Client: The target is the PadR family transcriptional regulator PadR, from Micrococcaceae: MSDQREKIATNIRKGVLEYCVLASLASGDKYGLELAEALTARKLTAGEGSLYPLLARMKATGLVETYWEEGASGRKRKYYTITEHGHLMVGEFRGVWEAISMQVTDLLGEQHGIDS

The starting design is a 94-residue minibinder: GEEELDEDFRILDRLFEAALDRVEERAERARENGENAAAVVEEGVRLVFNAFDEFFSALLARHGSGESRREIREFRDAFFDELREWKEVLLREF

Structure prediction before any mutation:
Amino acid sequence: MSDQREKIATNIRKGVLEYCVLASLASGDKYGLELAEALTARKLTAGEGSLYPLLARMKATGLVETYWEEGASGRKRKYYTITEHGHLMVGEFRGVWEAISMQVTDLLGEQHGIDS
Amino acid sequence: GEEELDEDFRILDRLFEAALDRVEERAERARENGENAAAVVEEGVRLVFNAFDEFFSALLARHGSGESRREIREFRDAFFDELREWKEVLLREF
Repeated sequence: MSDQREKIATNIRKGVLEYCVLASLASGDKYGLELAEALTARKLTAGEGSLYPLLARMKATGLVETYWEEGASGRKRKYYTITEHGHLMVGEFRGVWEAISMQVTDLLGEQHGIDS
Repeated sequence: GEEELDEDFRILDRLFEAALDRVEERAERARENGENAAAVVEEGVRLVFNAFDEFFSALLARHGSGESRREIREFRDAFFDELREWKEVLLREF
């Protein structure tokens, strides 16, 4: 992948990452590392490190809640759960993403009228 | 570059998990032996904080761009907030 293509992809992913986090949590509660692995497997994060700053903001804005529970090893882990507000935002994002995707695709395929 | 920073963050996440596991194991052993588990937690968390604070300082020294430095500081701040919250949760259980 060219350096330019990867930079474009990274910027786009940063703009949608919050909603990807919410969508991943809609399929089940996850702790931070588990969430990072799920998103990396889908190539929705460009290998950026921790999601902690984003998750902290999402909790502060009411999109997720947290609770502490023992994981498989017995260690307490901070689990994230999507809230009712978070679910509403996923729904809104789905509609917005479909519309914007179509608008961008149409523009890129548009017959030249005035552009040069 | 950004790939190096992402790799550093990923490694740091794994080391963090391992360090917390060790603190919890030591605290549980202390509790089982009738020793002061809270003191073990306090000491363990202090050691984790000092080690990772040193790591973040080195990371900031290696990266010159304002964007990279901002990302490192945000990661660091969130990381230590989680460490503090984890400590409080664990101390409630002794």

What is the site like?

Consultant: The target's helices contribute Leu33, Glu37, Glu48, Gly49, Ser50, Tyr52, Pro53 and Arg57, its strands Trp68, Arg75, Lys76, Arg77 and Lys78, and its loops Ala46, Gly47 and Ser73. All structures and binding outcomes here are computer predictions, not measurements. The starting design has no reliable pose on the target. Each mutant is compared with the template, meaning the best design so far, and every mutation is in the binder.

Client: What does Leu20Met + Glu85Asp + Glu93Ala do?

Consultant: Predicted binding is weaker. The mutant puts a more flexible side chain in helix 1, and shortens one acid and removes another in helix 3. Neither design docks convincingly, so contacts cannot explain the drop.

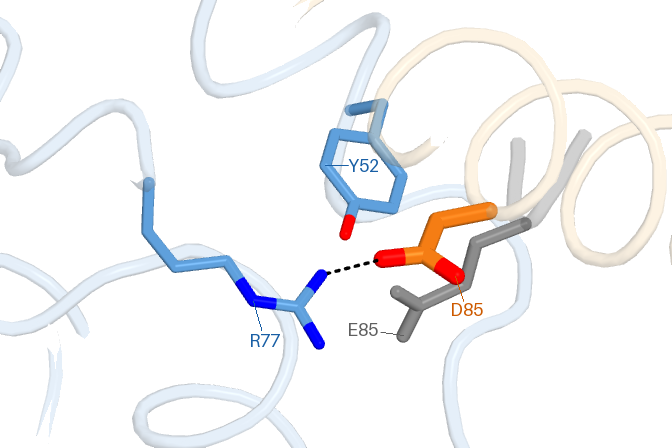
Glu85Asp near target Tyr52 and Arg77, with the old binder laid onto the new pose, the old side chain in gray, the new in orange and target residues in blue. Throughout, dashed lines are the polar contacts of just the one model drawn; some don't hold up in repeat predictions, and the text doesn't count them.

Client: And Glu82Val + Val89Ile, both in helix 3?

Consultant: The pair is predicted to be harmful. It trades a charge for a branched hydrophobic group and enlarges another, but the pose remains too uncertain to say why that hurts.

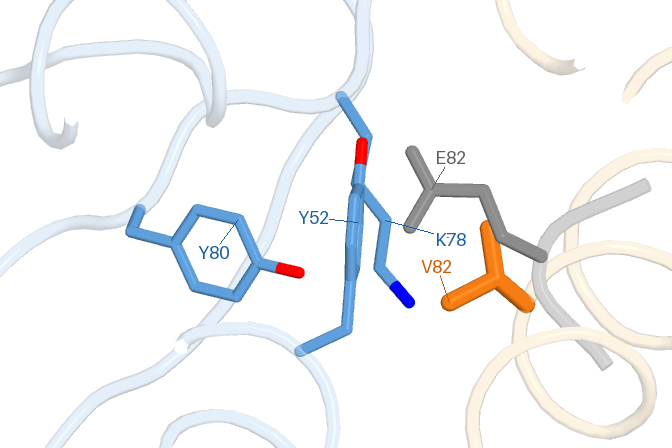
Glu82Val with target Tyr52, Lys78 and Tyr80.

Client: How about Arg10Met + Leu20Trp + Ala78Lys?

Consultant: This mutant has weaker predicted binding. Helix 1 loses a positive charge and gains a bulky ring, while helix 3 gains a positive charge. Without a trustworthy pose, I cannot trace the loss to any contact.

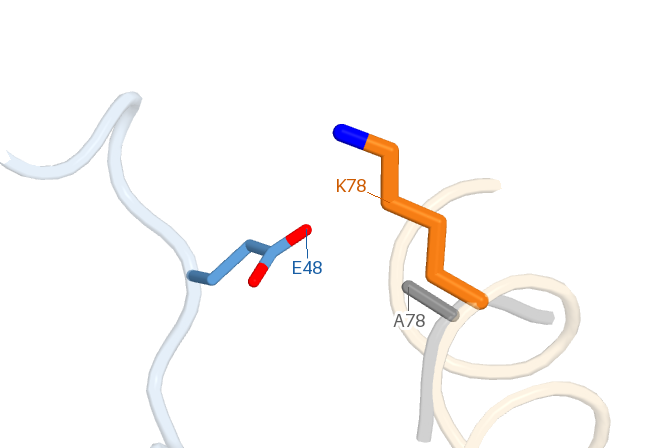
Ala78Lys near target Glu48, with the old binder laid onto the new pose.

Client: What comes of Leu20Ile + Glu82Ser + Glu85Asp?

Consultant: Predicted binding weakens. Isoleucine and the shorter polar residues generally suit a helix less well than those they replace, though that is only a possible reason, since the binder's placement is still unresolved.

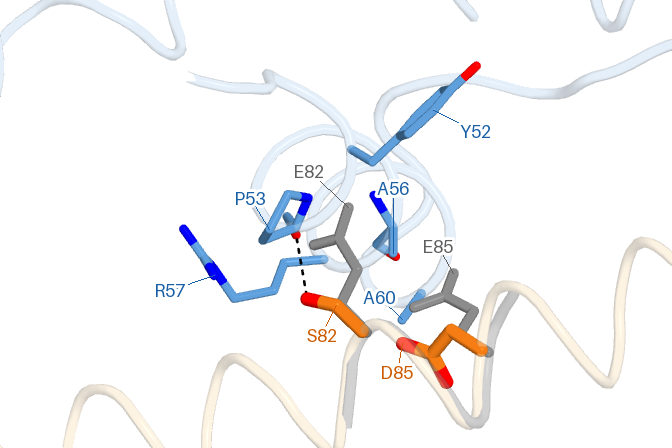
Glu85Asp and Glu82Ser near target Tyr52, Pro53, Ala56, Arg57 and Ala60, with the old binder laid onto the new pose.

Client: What about Glu74Asp alone?

Consultant: It is predicted to be harmless, with no real gain. This helix 3 acid keeps its charge and loses one carbon, and no dependable pose emerges. The starting design remains the template.

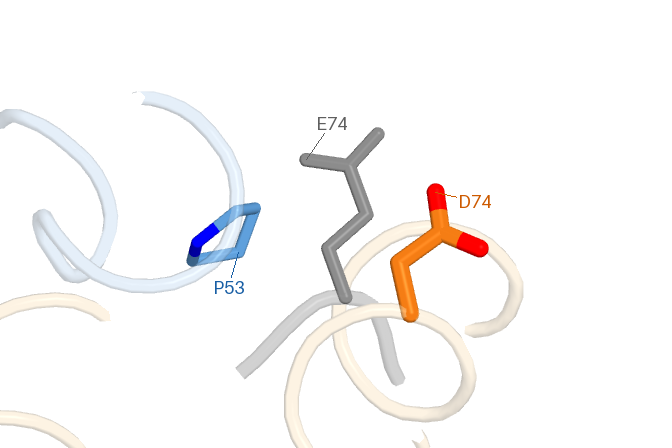
Glu74Asp beside target Pro53.

Client: And Leu90Asp, in the same helix?

Consultant: Predicted binding is stronger, and this mutant becomes the template. The binder now has a credible pose, yet its Asp90 makes no consistent contact with the target. The effect is presumably indirect: replacing a hydrophobic side chain with a charged one may alter how the helix sits or disfavor a competing arrangement.

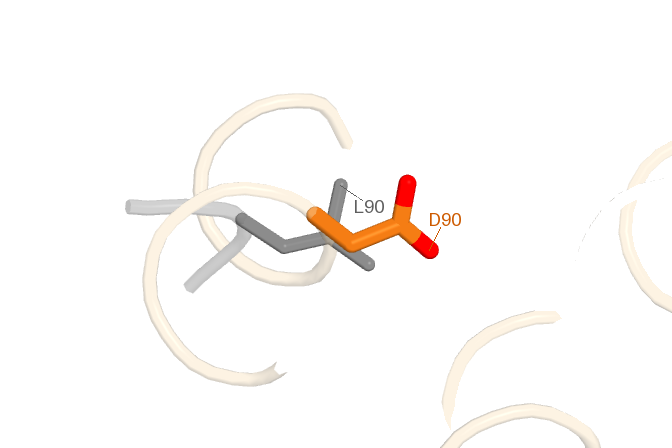
Leu90Asp, with no target residue close enough to be drawn.

Client: How does Asp21Tyr + Glu93Gln fare?

Consultant: It is predicted to be very harmful. In the template, Asp21 in helix 1 forms salt bridges with target Arg75 and Arg77, and Glu93 in helix 3 rests against target Lys76. The mutant removes both negative charges and no longer docks reliably. That suggests this basic strand wants acidic partners, though the two mutations cannot be judged separately.

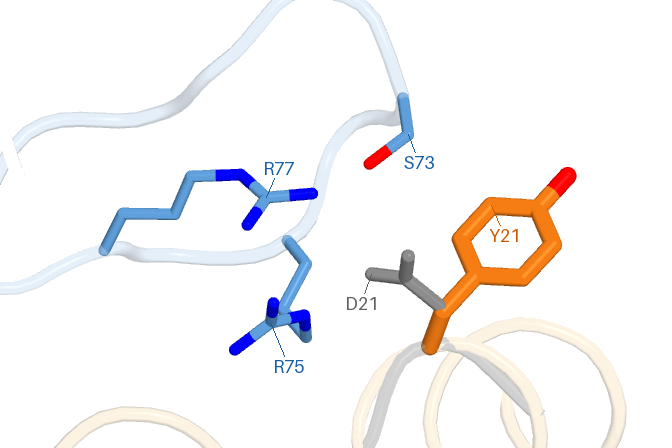
Asp21Tyr near target Ser73, Arg75 and Arg77, with the mutant laid onto the template's pose.

Client: What happens with Asp13Phe, in helix 1?

Consultant: The mutation is predicted to be helpful and is carried forward. Binder Asp13 hydrogen bonds to target Ser50 and touches Tyr52. Phenylalanine gives up that bond but lies against target Gly32, Leu33, Ala36, Leu51 and Tyr52, a largely nonpolar patch that plausibly suits a ring better than a charge.

Elsewhere, binder Arg10, Glu74 and Phe75 gain contact with target Glu48, Pro53 and Gly49 respectively, while binder Phe16 leaves target Tyr52.

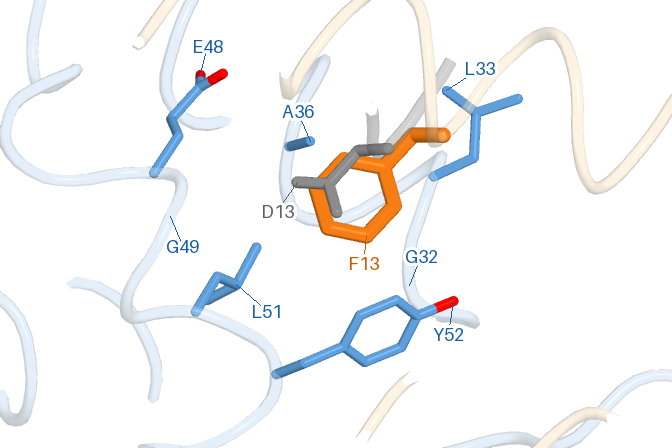
Asp13Phe with target Gly32, Leu33, Ala36, Glu48, Gly49, Leu51 and Tyr52.

Client: What about Phe75Ile + Ala78Ile, in helix 3?

Consultant: Together they give stronger predicted binding, and both enter the template. Binder position 75 keeps its contact with target Gly49 and swaps Tyr52 for Pro53. Position 78 reaches only target Tyr52 as alanine, but Pro53 too as isoleucine. Two medium hydrophobic side chains may cover those rings better than one large and one tiny.

Binder Trp86 also gains contact with target Lys76, while binder Phe13 draws away from target Gly32, Leu33 and Ala36.

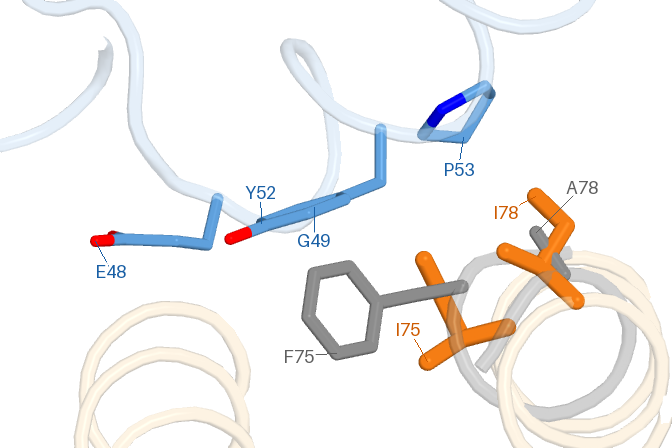
Phe75Ile and Ala78Ile with target Glu48, Gly49, Tyr52 and Pro53.

Client: And Phe13Arg + Arg14Val?

Consultant: Predicted binding is about the same, so the template stays. Binder Phe13 touches target Glu48 and Tyr52, and arginine retains the Tyr52 contact. Binder Arg14 leans on target Leu33, which the shorter valine only grazes. Arginine's long chain and flat tip may stand in for the ring, although the two mutations could also offset each other.

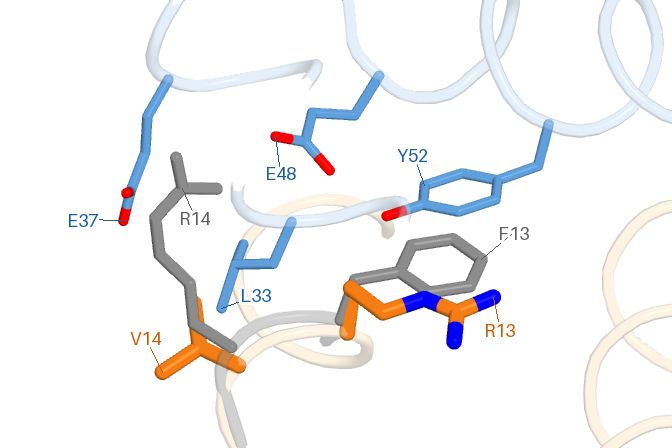
Phe13Arg and Arg14Val with target Leu33, Glu37, Glu48 and Tyr52.

Client: What does Arg10Glu do, in helix 1?

Consultant: It makes predicted binding much weaker. Binder Arg10 lies against target Glu48. Glutamate still touches that residue, and target Gly47 as well, but brings two negative charges together. Repulsion is the likely cause, and easing a similar pairing between binder Glu93 and target Glu70 does not make up for it.

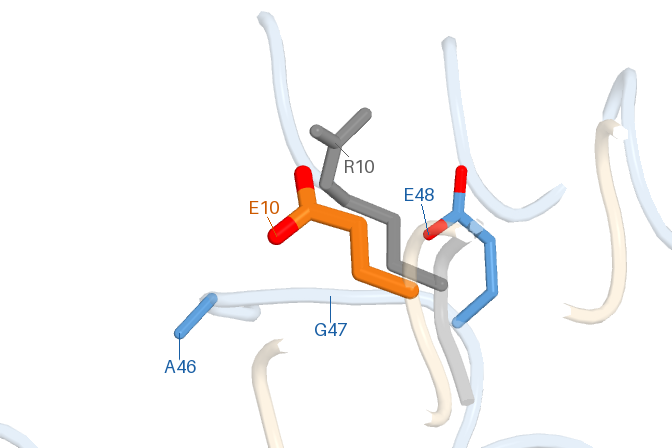
Arg10Glu with target Ala46, Gly47 and Glu48.

Client: How about Phe13Met + Leu20Phe?

Consultant: Predicted binding is far weaker. The template's Phe13 sits on target Glu48 and Tyr52, and its Leu20 on target Arg75, but the mutant has no reliable pose. Methionine may cover the tyrosine poorly, or a ring at position 20 may crowd the arginine.

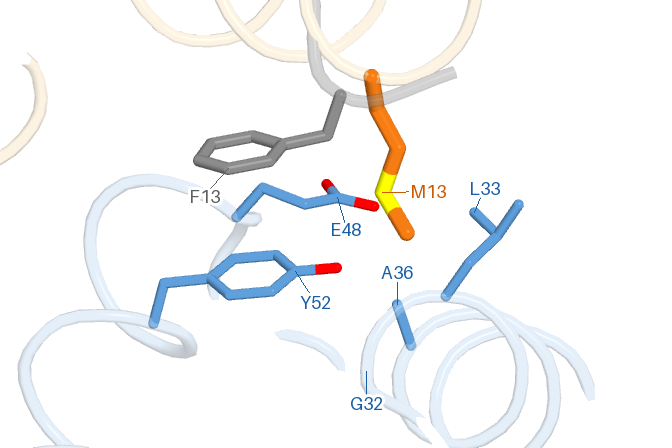
Phe13Met near target Gly32, Leu33, Ala36, Glu48 and Tyr52, with the mutant laid onto the template's pose.

Client: What is the effect of Asp6Glu + Glu71His?

Consultant: The pair is predicted to be helpful, giving a new template. In helix 1, Asp6 only brushes target Ala46 and Gly49. The longer glutamate rests on target Ala46 and Gly47 and hydrogen bonds to the backbone of Gly47, Glu48 and Gly49, despite the nearby charge of Glu48.

In helix 3, Glu71 has no lasting contact, whereas histidine touches target Gly49 and hydrogen bonds to its backbone. Glycines leave the main chain accessible, which may be what both mutations exploit.

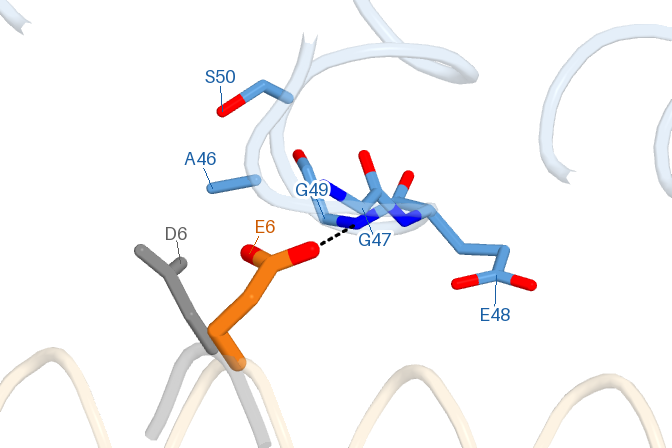
Asp6Glu with target Ala46, Gly47, Glu48, Gly49 and Ser50.

Client: And His71Ile + Trp86Tyr + Glu93Asp, all in helix 3?

Consultant: That combination is predicted to be harmful. Ile71 cannot make the histidine's hydrogen bond and scarcely reaches target Gly49. Tyr86 still meets target Trp68 and Arg75, but loses the tryptophan's bond to the backbone of target Lys76. Asp93 keeps the salt bridge to that lysine and no longer sits close to target Glu70.

Binder Glu74 gains a salt bridge to target Arg57, but binder Arg10, Glu17 and Ile75 each lose a contact. The missing backbone bonds are a plausible cause of the drop.

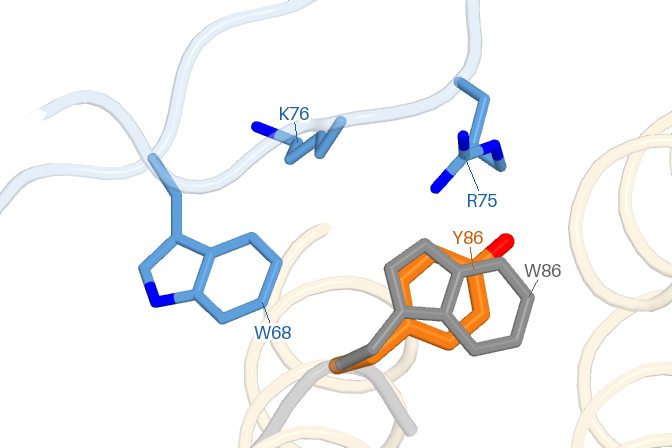
Trp86Tyr with target Trp68, Arg75 and Lys76.

Client: What about Leu20Phe + Glu85Ala?

Consultant: Much weaker binding is predicted. Binder Leu20 touches target Arg75, while binder Glu85 lies on target Trp68 and forms a salt bridge with Lys78, which alanine cannot do. The mutant has no settled pose. Both mutants containing Leu20Phe fare very poorly, which casts suspicion on it, but it never appears alone.

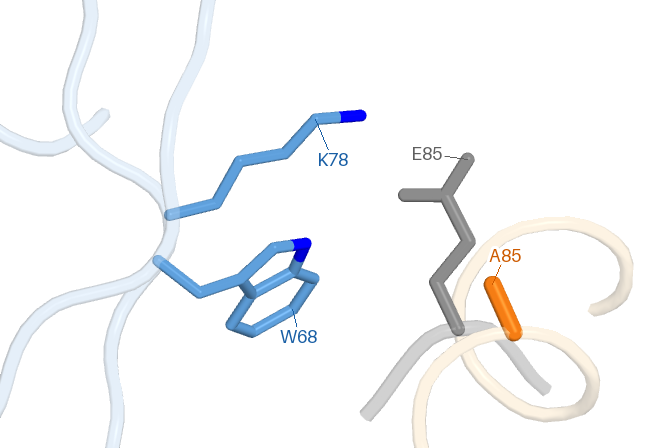
Glu85Ala near target Trp68 and Lys78, with the mutant laid onto the template's pose.

Client: How does Glu17Asp + Glu25Asp + Phe79Val turn out?

Consultant: Predicted binding is stronger, and all three join the template. In helix 1, Asp17 does what the glutamate does: it touches target Leu33, makes a backbone hydrogen bond with Arg75, and forms salt bridges with Arg75 and Arg77. Binder positions 25 and 79 have no regular target contact before or after, and binder Arg14 loses a salt bridge to target Glu37. The contacts do not explain this gain.

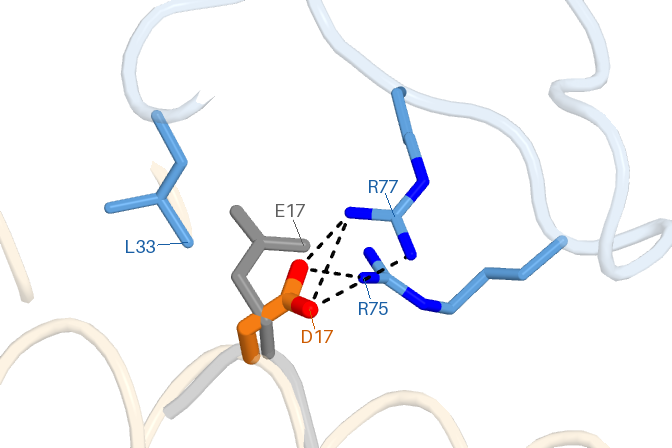
Glu17Asp with target Leu33, Arg75 and Arg77.

Client: And Glu6Tyr + Phe13Asn?

Consultant: These are predicted to be very harmful together. The template's Glu6 rests on target Gly47, and its Phe13 on target Glu48 and Tyr52, while the mutant cannot be placed with confidence. Tyrosine may be too bulky beside the loop, or asparagine too small and polar to replace the ring.

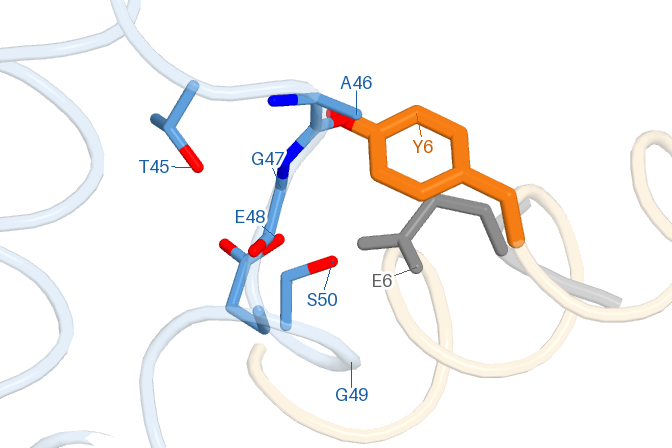
Glu6Tyr near target Thr45, Ala46, Gly47, Glu48, Gly49 and Ser50, with the mutant laid onto the template's pose.

Client: What does Ile78Leu do?

Consultant: Predicted binding is essentially unchanged, and the template keeps isoleucine. Both side chains cover target Tyr52 and Pro53, so the exact branching seems to matter little here.

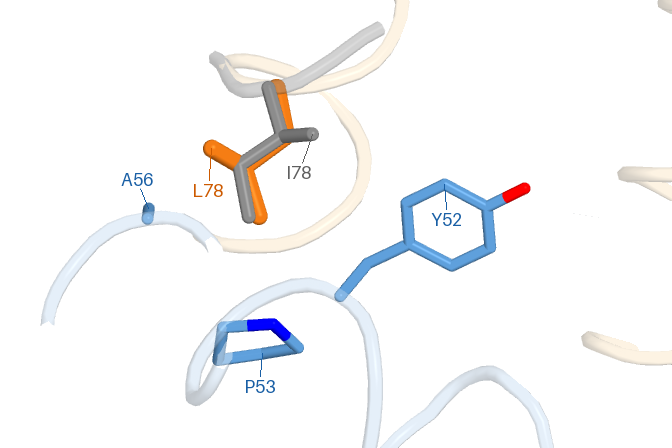
Ile78Leu with target Tyr52, Pro53 and Ala56.

Client: Which design is best overall?

Consultant: The one carrying Asp6Glu + Asp13Phe + Glu17Asp + Glu25Asp + Glu71His + Phe75Ile + Ala78Ile + Phe79Val + Leu90Asp. Its predicted binding is far stronger than the starting design's, and its interface is modelled with confidence.

Its sequence is: GEEELEEDFRILFRLFDAALDRVEDRAERARENGENAAAVVEEGVRLVFNAFDEFFSALLARHGSGESRRHIREIRDIVFDELREWKEVDLREF

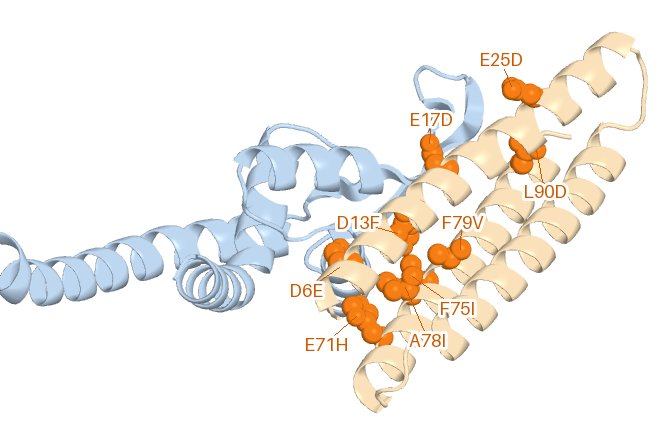
The whole final complex, with the target in pale blue, the binder in pale orange and the side chains that differ from the start as orange spheres.

Client: So what does this target want from a binder?

Consultant: The predictions favor acids along the target's basic strand: binder Asp17 and Asp21 facing Arg75 and Arg77, Glu85 facing Lys78, and Glu93 facing Lys76. Alongside them, binder Leu20 rests on target Arg75, while Trp86 and Val89 cover target Trp68, with Trp86 also bonding to the Lys76 backbone.

Around target Tyr52 and Pro53, they favor hydrophobic cover from binder Phe13, Ile75 and either isoleucine or leucine at 78, though arginine at 13 is tolerated alongside Arg14Val. Near target Gly47 to Gly49, they favor binder Glu6, a hydrogen-bonding His71, and Arg10 against target Glu48. Away from the interface, aspartate is preferred to leucine at binder position 90.

The clearest thing to avoid is an acid at binder position 10. On the less certain evidence of combined mutations, the predictions also disfavor removing the acids that face the strand, putting rings at 6 or 20, placing a small polar residue at 13, and giving up the backbone hydrogen bonds from 71 and 86.